The target was a TIGR01244 family sulfur transferase from Sphingomonadaceae.

Target sequence: MHRQLDEKTLVNGQISPGDVPALKQLGVTLIVNNRPDGEDVGQPCGDEIEAAAKAAGIEYRHVPIARGMGPSDVEAMREAIHSTGDGKLFAFCRSGNRSALAWAVAKSEDGMSRDELNRLAGEAGFDLGPVAHLLRD

Starting nanobody, numbered sequentially along the chain: EVQLQASGGGLVQAGGSLRLSCAASRSLSEMEFPGWYRQAPGKQRELVASIFSDGRTYYPDSVKGRFAISRDNAENTVYLQMNSLKPEDTAVYYCNTMDRRGDFFWGQGTQVTVSS

Co-folded model of the target and the binder:
Amino acid sequence: MHRQLDEKTLVNGQISPGDVPALKQLGVTLIVNNRPDGEDVGQPCGDEIEAAAKAAGIEYRHVPIARGMGPSDVEAMREAIHSTGDGKLFAFCRSGNRSALAWAVAKSEDGMSRDELNRLAGEAGFDLGPVAHLLRD
Amino acid sequence: EVQLQASGGGLVQAGGSLRLSCAASRSLSEMEFPGWYRQAPGKQRELVASIFSDGRTYYPDSVKGRFAISRDNAENTVYLQMNSLKPEDTAVYYCNTMDRRGDFFWGQGTQVTVSS
């Protein structure tokens, strides 16, 4: 159901509203939806996932990534990461790739090295090549 | 759906050069992050070059100064020029790209063998 990027960050592809209670049990306190609504036929509406998150007491944010990742997307992801406190952040998009890339650039701006980011992402099954030029070392 | 056609591999002596090509079928205008990777026997696949929509490039230290990635938007083709080849560059080379939805598309690999 999920792939772990670091101690406090989980990522996956598209979820349904019915998946949200399981995220609560994993200690998730914030869901970040990185997927624009309407990308595919049959895609769950973000509002339905938001309603499920509220019912479970989980904060919800929509940070859609559609045409690459701009500075405002990175900042929103940084703010989400910083706001989780003791809980965990769960981010999703269609396959999880955009969420992992956004996490990596945000963590790089916070000072995490390219080598450590590649190690963490690689262990979770993600390739950071698409943002390699944005990662510090 | 994007289809990628990689070509240009072969056998070359150390110090030589090869040029790899990766032709995209029709959707390169939707592709954000074309790149080249390689995988040697028994090793993990590694990124060797990326080119981005604004023209910036990235190379790891192992190939910087020897490899050059470029693209031709009119032909939907990405190239990898490999110069000063060494035996340790021997690998299967793959091109890839990622679309705006975050899906990766990989070409078939092309074998590059560098003899000493």

Nothing here was measured; every structure and outcome is a computed prediction.

## Variant 1: D103Y+F104L

In the binder's CDR3, Asp103 formed a salt bridge with target Arg94, and Phe104 lay against target Asn97 and Pro130. After D103Y+F104L, the binder was predicted to bind far more loosely. It could not be placed reliably on the target. Losing the charge pair, the aromatic ring or both could have been responsible.

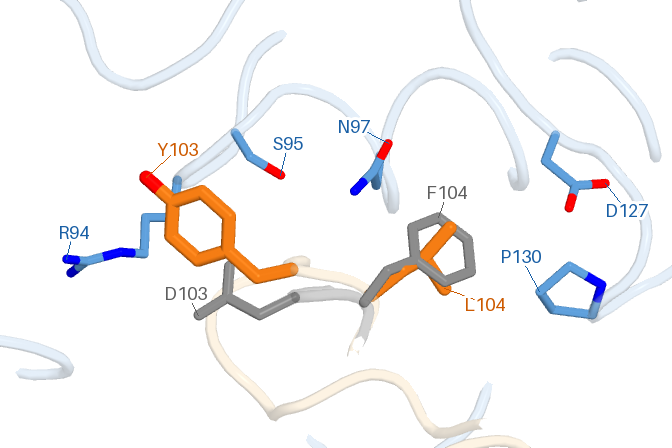
D103Y+F104L near target Arg94, Asn97 and Pro130, with old side chains gray, new ones orange and target residues blue. Throughout, dashed lines are the polar contacts of just the one model drawn; a bond that most other predictions lack is treated as absent in the text.

## Variant 2: F33W+R100Y

Binder Phe33 in CDR1 rested on target Pro130, while Arg100 in CDR3 touched target Ala66 and Arg67. With F33W+R100Y, affinity was predicted to rise, and this became the running best. Trp33 reached target Gly68 as well as Pro130. Tyr100 gave up the old packing but kept a backbone hydrogen bond to target Arg98. The larger ring at 33 may have helped, as may removing a positive charge beside Arg67.

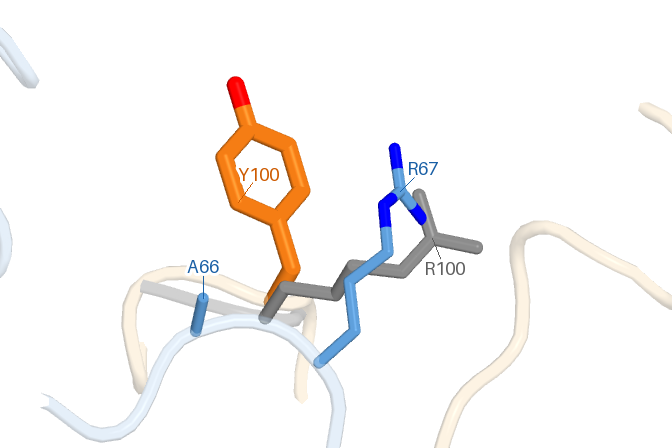
R100Y beside target Ala66 and Arg67.

## Variant 3: E32Y+Y100A+R101L

Binder Glu32 in CDR1 grazed target Arg67 and Gly68, and Tyr100 bonded through its backbone to target Arg98. Binder Arg101 did likewise, also packing against target Glu39 and Arg94 and forming a salt bridge with Asp40. In the E32Y+Y100A+R101L variant, predicted recognition was much poorer. No dependable binding position emerged. Leucine cannot pair with Asp40, a plausible cause, though the other replacements may have contributed.

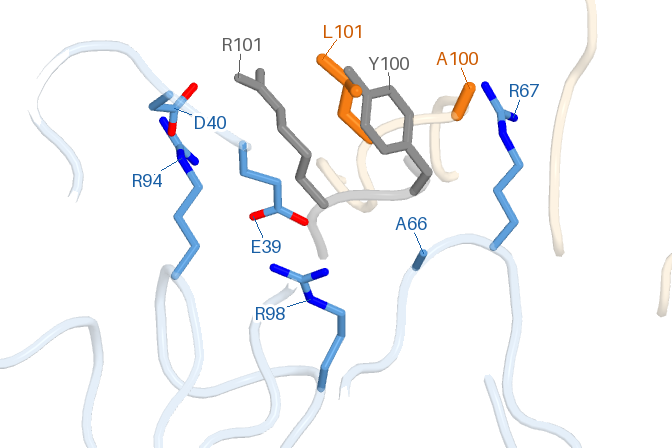
R101L and Y100A laid onto the earlier design's pose, near target Glu39, Asp40, Arg67, Arg94 and Arg98.

## Variant 4: Y100F+G102M

Binder Tyr100 and Gly102 made backbone hydrogen bonds to target Arg98 and Asn97, respectively. Predicted affinity after Y100F+G102M stood far below that of the running best. The complex was too uncertain to interpret, and the earlier contacts offered no explanation, since both new residues could in principle make the same backbone bonds.

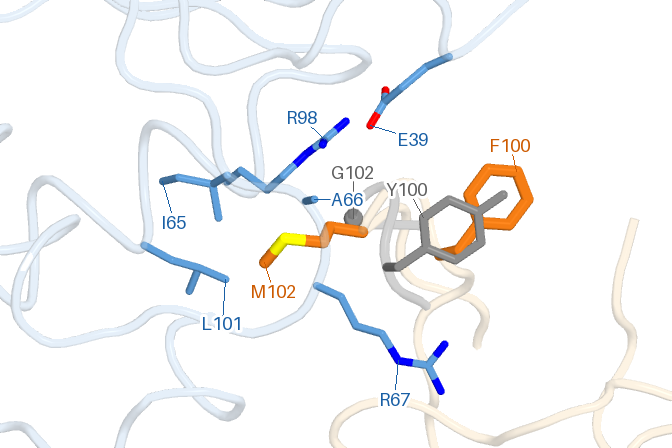
Y100F+G102M near target Ala66, Arg67, Arg98 and Leu101.

## Variant 5: R101Y

Binder Arg101 paired with target Asp40 and lay against Glu39 and Arg94. After R101Y alone, the binder was expected to bind much more weakly. It had no well-defined position on the target. The long, positive side chain apparently suited this acidic patch, despite nearby Arg94, in a way a neutral ring could not.

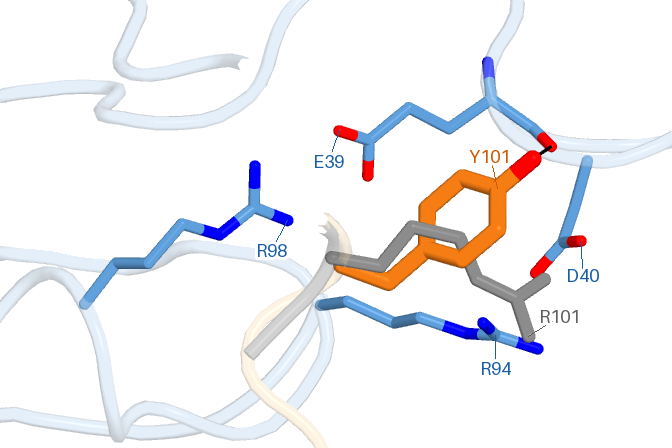
R101Y among target Glu39, Asp40, Arg94 and Arg98.

## Variant 6: T57Q+G102Y

Binder Thr57 in CDR2 had no lasting target contact, and Gly102 bonded through its backbone to target Asn97. With T57Q+G102Y, affinity was expected to hold roughly steady, so the running best stayed. Gln57 remained out of contact. Tyr102 kept the Asn97 bond, packed against target Ile65, Arg98 and Leu101, and hydrogen-bonded to the backbone of Ala66. There was evidently room for a ring, but binder Tyr100 lost its bond to Arg98, perhaps cancelling the gain.

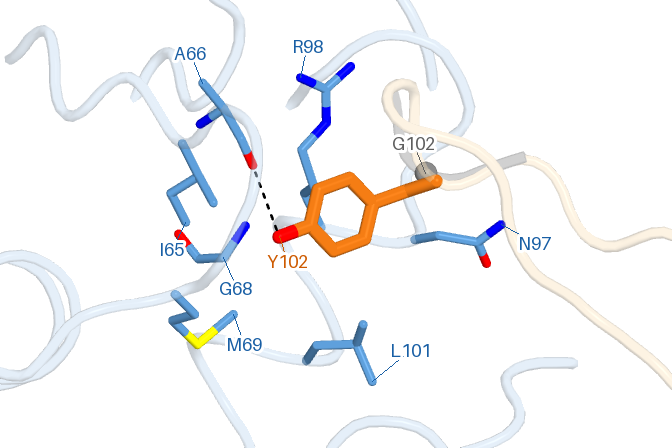
G102Y among target Ile65, Ala66, Asn97, Arg98 and Leu101.

## Variant 7: F52L

Binder Phe52 in CDR2 sat against target Pro130 and His133. In the F52L variant, predicted recognition was essentially intact, and the running best was unchanged. Leu52 touched only His133, suggesting that the Pro130 contact from this position was dispensable.

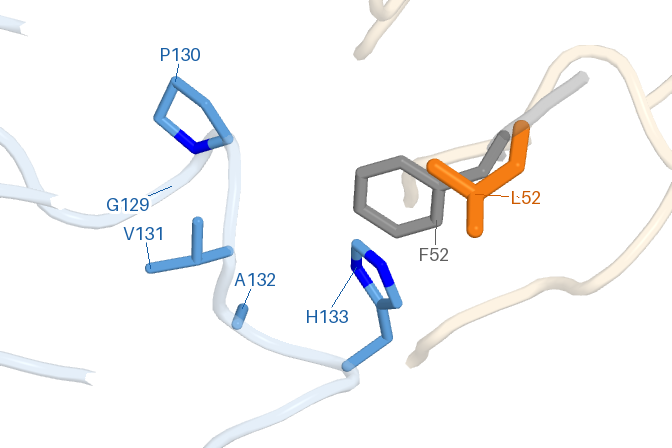
F52L beside target Pro130 and His133.

## Variant 8: R56D+Y100F

Binder Arg56 in CDR2 leaned on target His133, and Tyr100 held its backbone bond to target Arg98. Computed affinity after R56D+Y100F stood above that of the running best, and both replacements were carried forward. Asp56 still touched His133. Phe100 kept the bond and packed against target Arg67, while binder Trp33 gained contact with target Gly129. The added packing may explain the rise, though neither replacement was isolated. The result also suggested that Y100F alone had not caused the fall in variant 4.

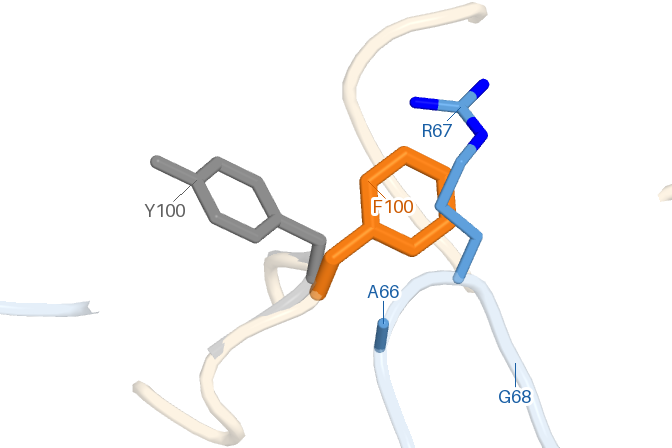
Y100F beside target Ala66, Arg67 and Gly68.

## Variant 9: D56T+D103L

Binder Asp56 touched target His133, and Asp103 paired with target Arg94. After D56T+D103L, the binder was predicted to bind far less tightly. No trustworthy complex was obtained. Position 56 had already accepted opposite charges, so suspicion fell mainly on placing a hydrophobic leucine where the salt bridge had been.

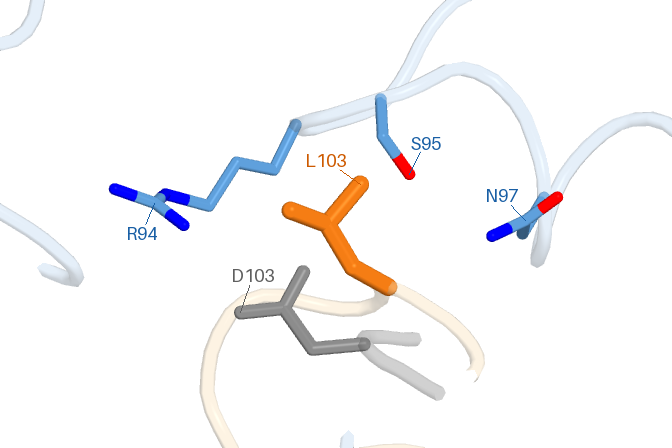
D103L near target Arg94, Ser95 and Asn97.

## Variant 10: D103N+F104S

Binder Asp103 again supplied the salt bridge to target Arg94, with Phe104 covering target Asn97 and Pro130. With D103N+F104S, affinity was predicted to fall sharply. The binder's placement became uncertain. Asparagine kept the shape of aspartate without its charge, and serine removed most of the neighboring packing surface; either loss could have mattered.

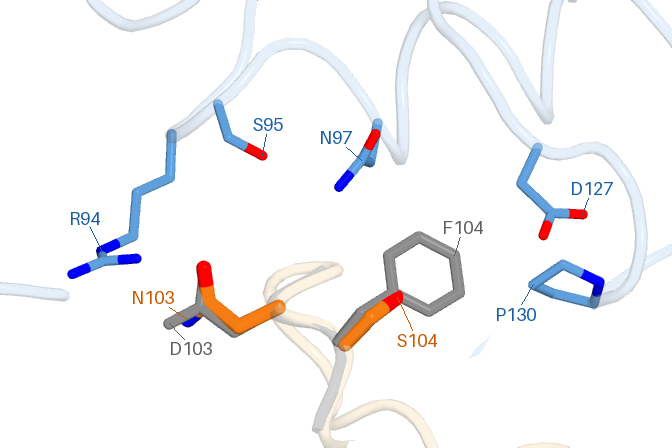
F104S and D103N laid onto the earlier design's pose, near target Arg94, Asn97 and Pro130.

## Variant 11: P34H+D56R+F100Y

Binder Pro34 in CDR1 made no steady target contact, Asp56 touched target His133, and Phe100 packed against target Arg67. In the P34H+D56R+F100Y variant, predicted recognition was much better, making it the running best. His34 also stayed off the target, Arg56 only brushed His133, and Tyr100 kept the contacts of Phe100. Binder Phe52 lost touch with target Pro130, and binder Tyr58 with target Arg114.

These contacts did not explain the gain. However, two replacements were reversions, leaving P34H as the only difference from variant 2, which this design surpassed. His34 may have acted indirectly, by changing how CDR1 sat.

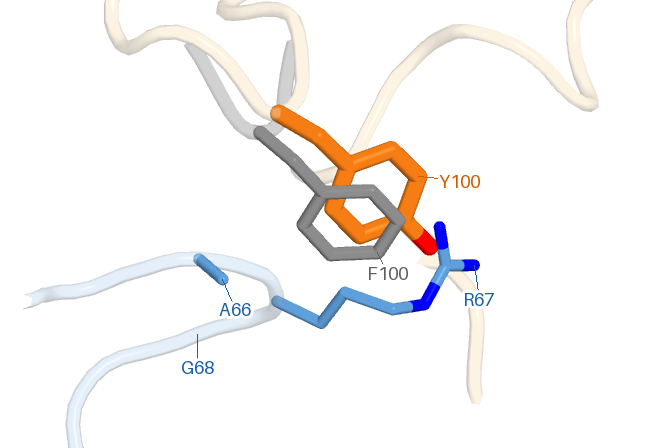
F100Y beside target Ala66, Arg67 and Gly68.

## Variant 12: R56A+Y100M+G102S

Binder Arg56 brushed target His133, Tyr100 lay against target Arg67, and the backbones of Tyr100 and Gly102 bonded to target Arg98 and Asn97. Modelled affinity after R56A+Y100M+G102S stood far below that of the running best. Ala56 lost contact. Ser102 kept its bond and touched Arg98, and binder Phe52 regained target Pro130. Met100 still reached Arg67, but both it and binder Arg101 lost their backbone bonds to Arg98. Packing also disappeared between binder Arg101 and target Glu39, and between binder Met98 and target Leu101. CDR3 seemed to have loosened, with no single replacement identifiable as the cause.

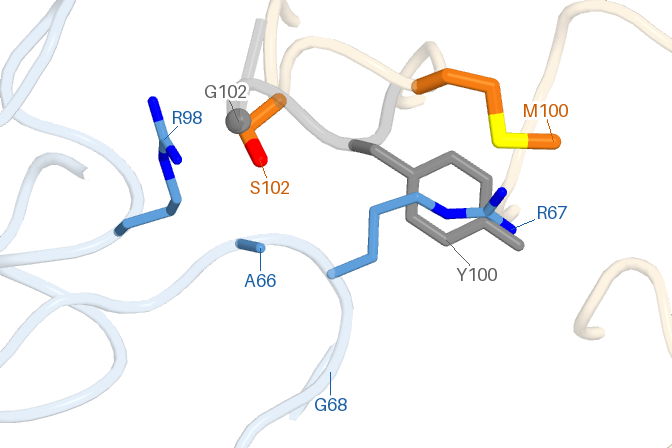
G102S and Y100M near target Ala66, Arg67, Gly68 and Arg98.

## Variant 13: F104M

Binder Phe104 packed against target Asn97 and Pro130. After F104M, the binder was expected to bind about as before, and the replacement was not kept. Met104 made the same contacts, suggesting that a sizeable nonpolar side chain could serve here without being aromatic.

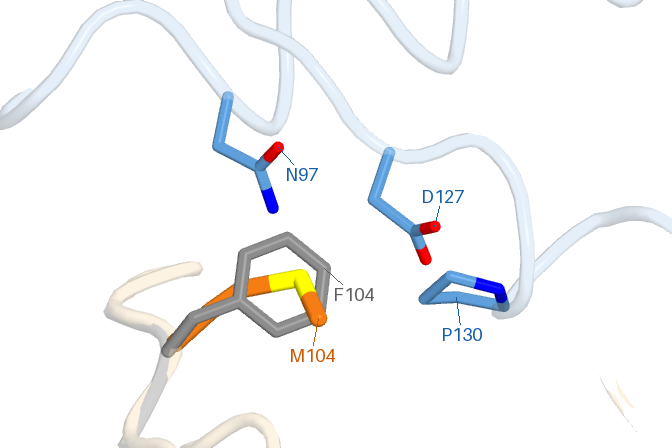
F104M near target Asn97, Asp127 and Pro130.

## Variant 14: E32L+F104Y

Binder Glu32 lightly touched target Gly68 and Met69, and Phe104 rested on target Asn97 and Pro130. With E32L+F104Y, predicted affinity held about steady, and neither replacement was carried forward. Leu32 packed against Gly68. Tyr104 preserved the ring's contacts and added a hydrogen bond to the backbone of target Asp127, which may have done little more than replace a bond to water.

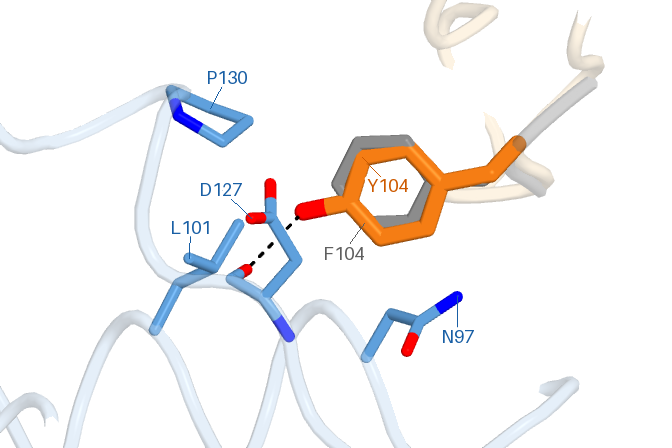
F104Y near target Asn97, Leu101, Asp127 and Pro130.

## Variant 15: E32R+Y58G

Binder Glu32 skimmed target Gly68 and Met69, while Tyr58 in CDR2 lay against target Ala132 and His133. In the E32R+Y58G variant, predicted recognition was far poorer. Arg32 packed against Gly68, and Gly58 made no lasting contact. Stripping the ring from that target helix probably lowered the predicted affinity, although a new positive charge near target Arg67 could also have hurt.

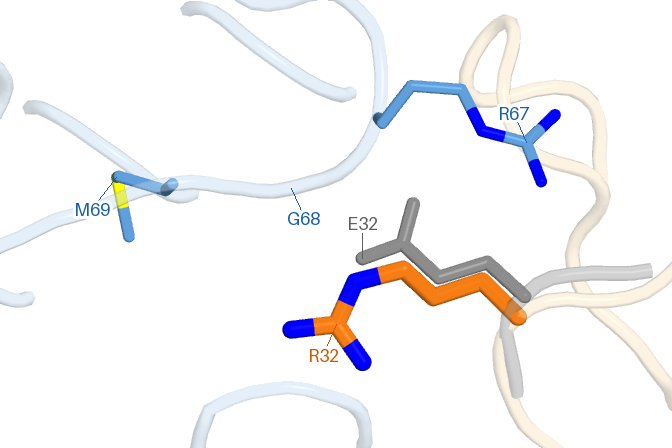
E32R near target Arg67, Gly68 and Met69.

## Variant 16: F52H

Binder Phe52 now touched only target His133. Predicted affinity after F52H stood above that of the running best, and this design took its place. His52 kept that contact, and the gains appeared around it. Binder Trp33 hydrogen-bonded to the backbone of target Gly129, binder Arg56 settled against His133, and binder Tyr58 regained target Arg114. The smaller, polar ring may have let its neighbors seat better. Size alone seemed insufficient, since leucine had brought no gain in an earlier design.

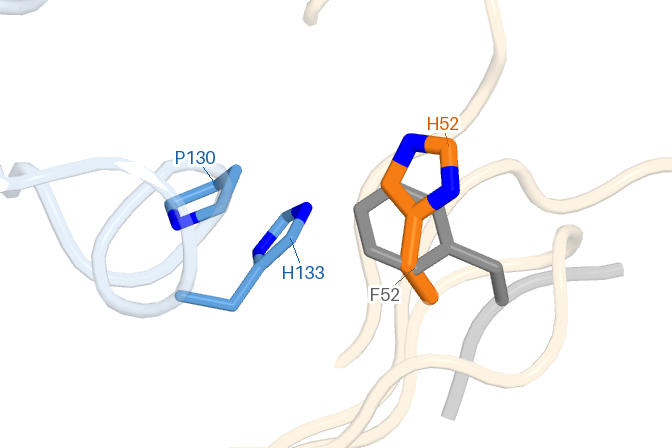
F52H beside target Pro130 and His133.

## Variant 17: W33F+D103N

Binder Trp33 packed against target Gly129 and Pro130 and bonded to the Gly129 backbone, while Asp103 paired with target Arg94. After W33F+D103N, the binder was predicted to bind more loosely. Phe33 kept the packing but had no ring nitrogen for the bond, and Asn103 reduced the salt bridge to a hydrogen bond. Binder Tyr100 lost its bond to target Arg98. Binder Arg101 left Arg94 and bonded to the backbone of target Glu39, and binder Phe104 reached target Asp127. Both replacements plausibly contributed. The complex survived with Asn103, hinting that F104S had mattered in variant 10.

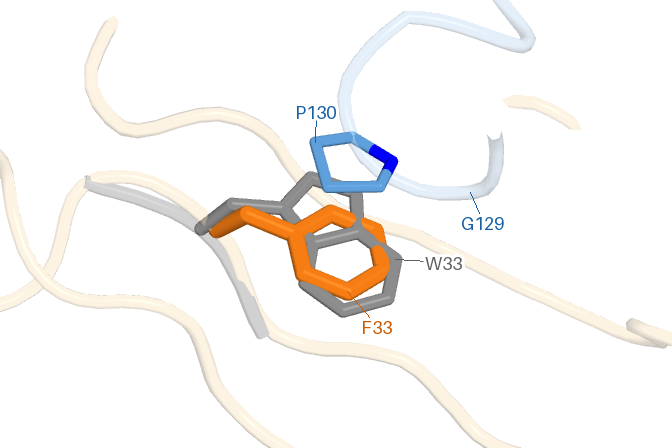
W33F beside target Gly129 and Pro130.

## The overall best design

The best design was variant 16, carrying F33W+P34H+F52H+R100Y. Its modelled interface was confident, and its predicted binding was far better than that of the starting nanobody.

Final sequence: EVQLQASGGGLVQAGGSLRLSCAASRSLSEMEWHGWYRQAPGKQRELVASIHSDGRTYYPDSVKGRFAISRDNAENTVYLQMNSLKPEDTAVYYCNTMDYRGDFFWGQGTQVTVSS

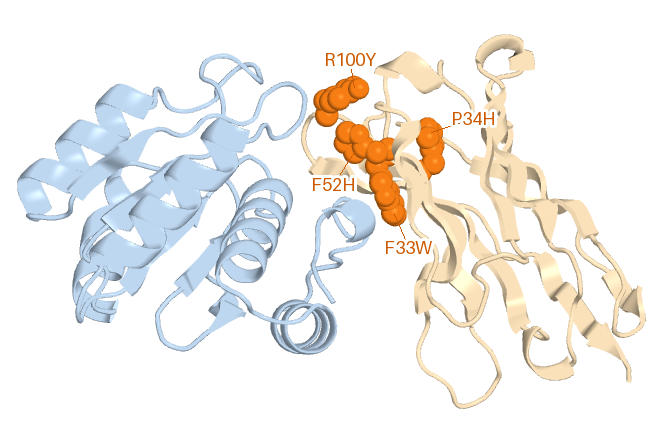
The final complex, with the target pale blue, the binder pale orange and side chains differing from the start as orange spheres.

## What this target wants

The predictions favored a CDR3 with arginine at 101 for target Asp40, aspartate at 103 for target Arg94, and backbone bonds from positions 100 to 102 to target Arg98 and Asn97. The case for Arg101 was direct. Asp103 was never replaced alone, but every variant lacking it fared worse. Position 100 did well with tyrosine or phenylalanine beside target Arg67, and 104 accepted phenylalanine, tyrosine or methionine over target Asn97 and Pro130. Glycine sufficed at 102.

Elsewhere, the predictions favored tryptophan at 33 against target Gly129 and Pro130, histidine at 52 and tyrosine at 58 against the His133 helix, and histidine at 34 despite its lack of direct contact. Position 56 tolerated either charge. Binder Tyr37, bonded to target Asp127, and binder Met98, against target Leu101 and Pro130, also carried the interface but were never varied.

The changes to avoid, by these predictions, were removing the charge at 101 or 103 and, less certainly, cutting 58, 100 or 104 down to a small residue. Extra contacts from tyrosine at 102 or 104 came with no predicted gain.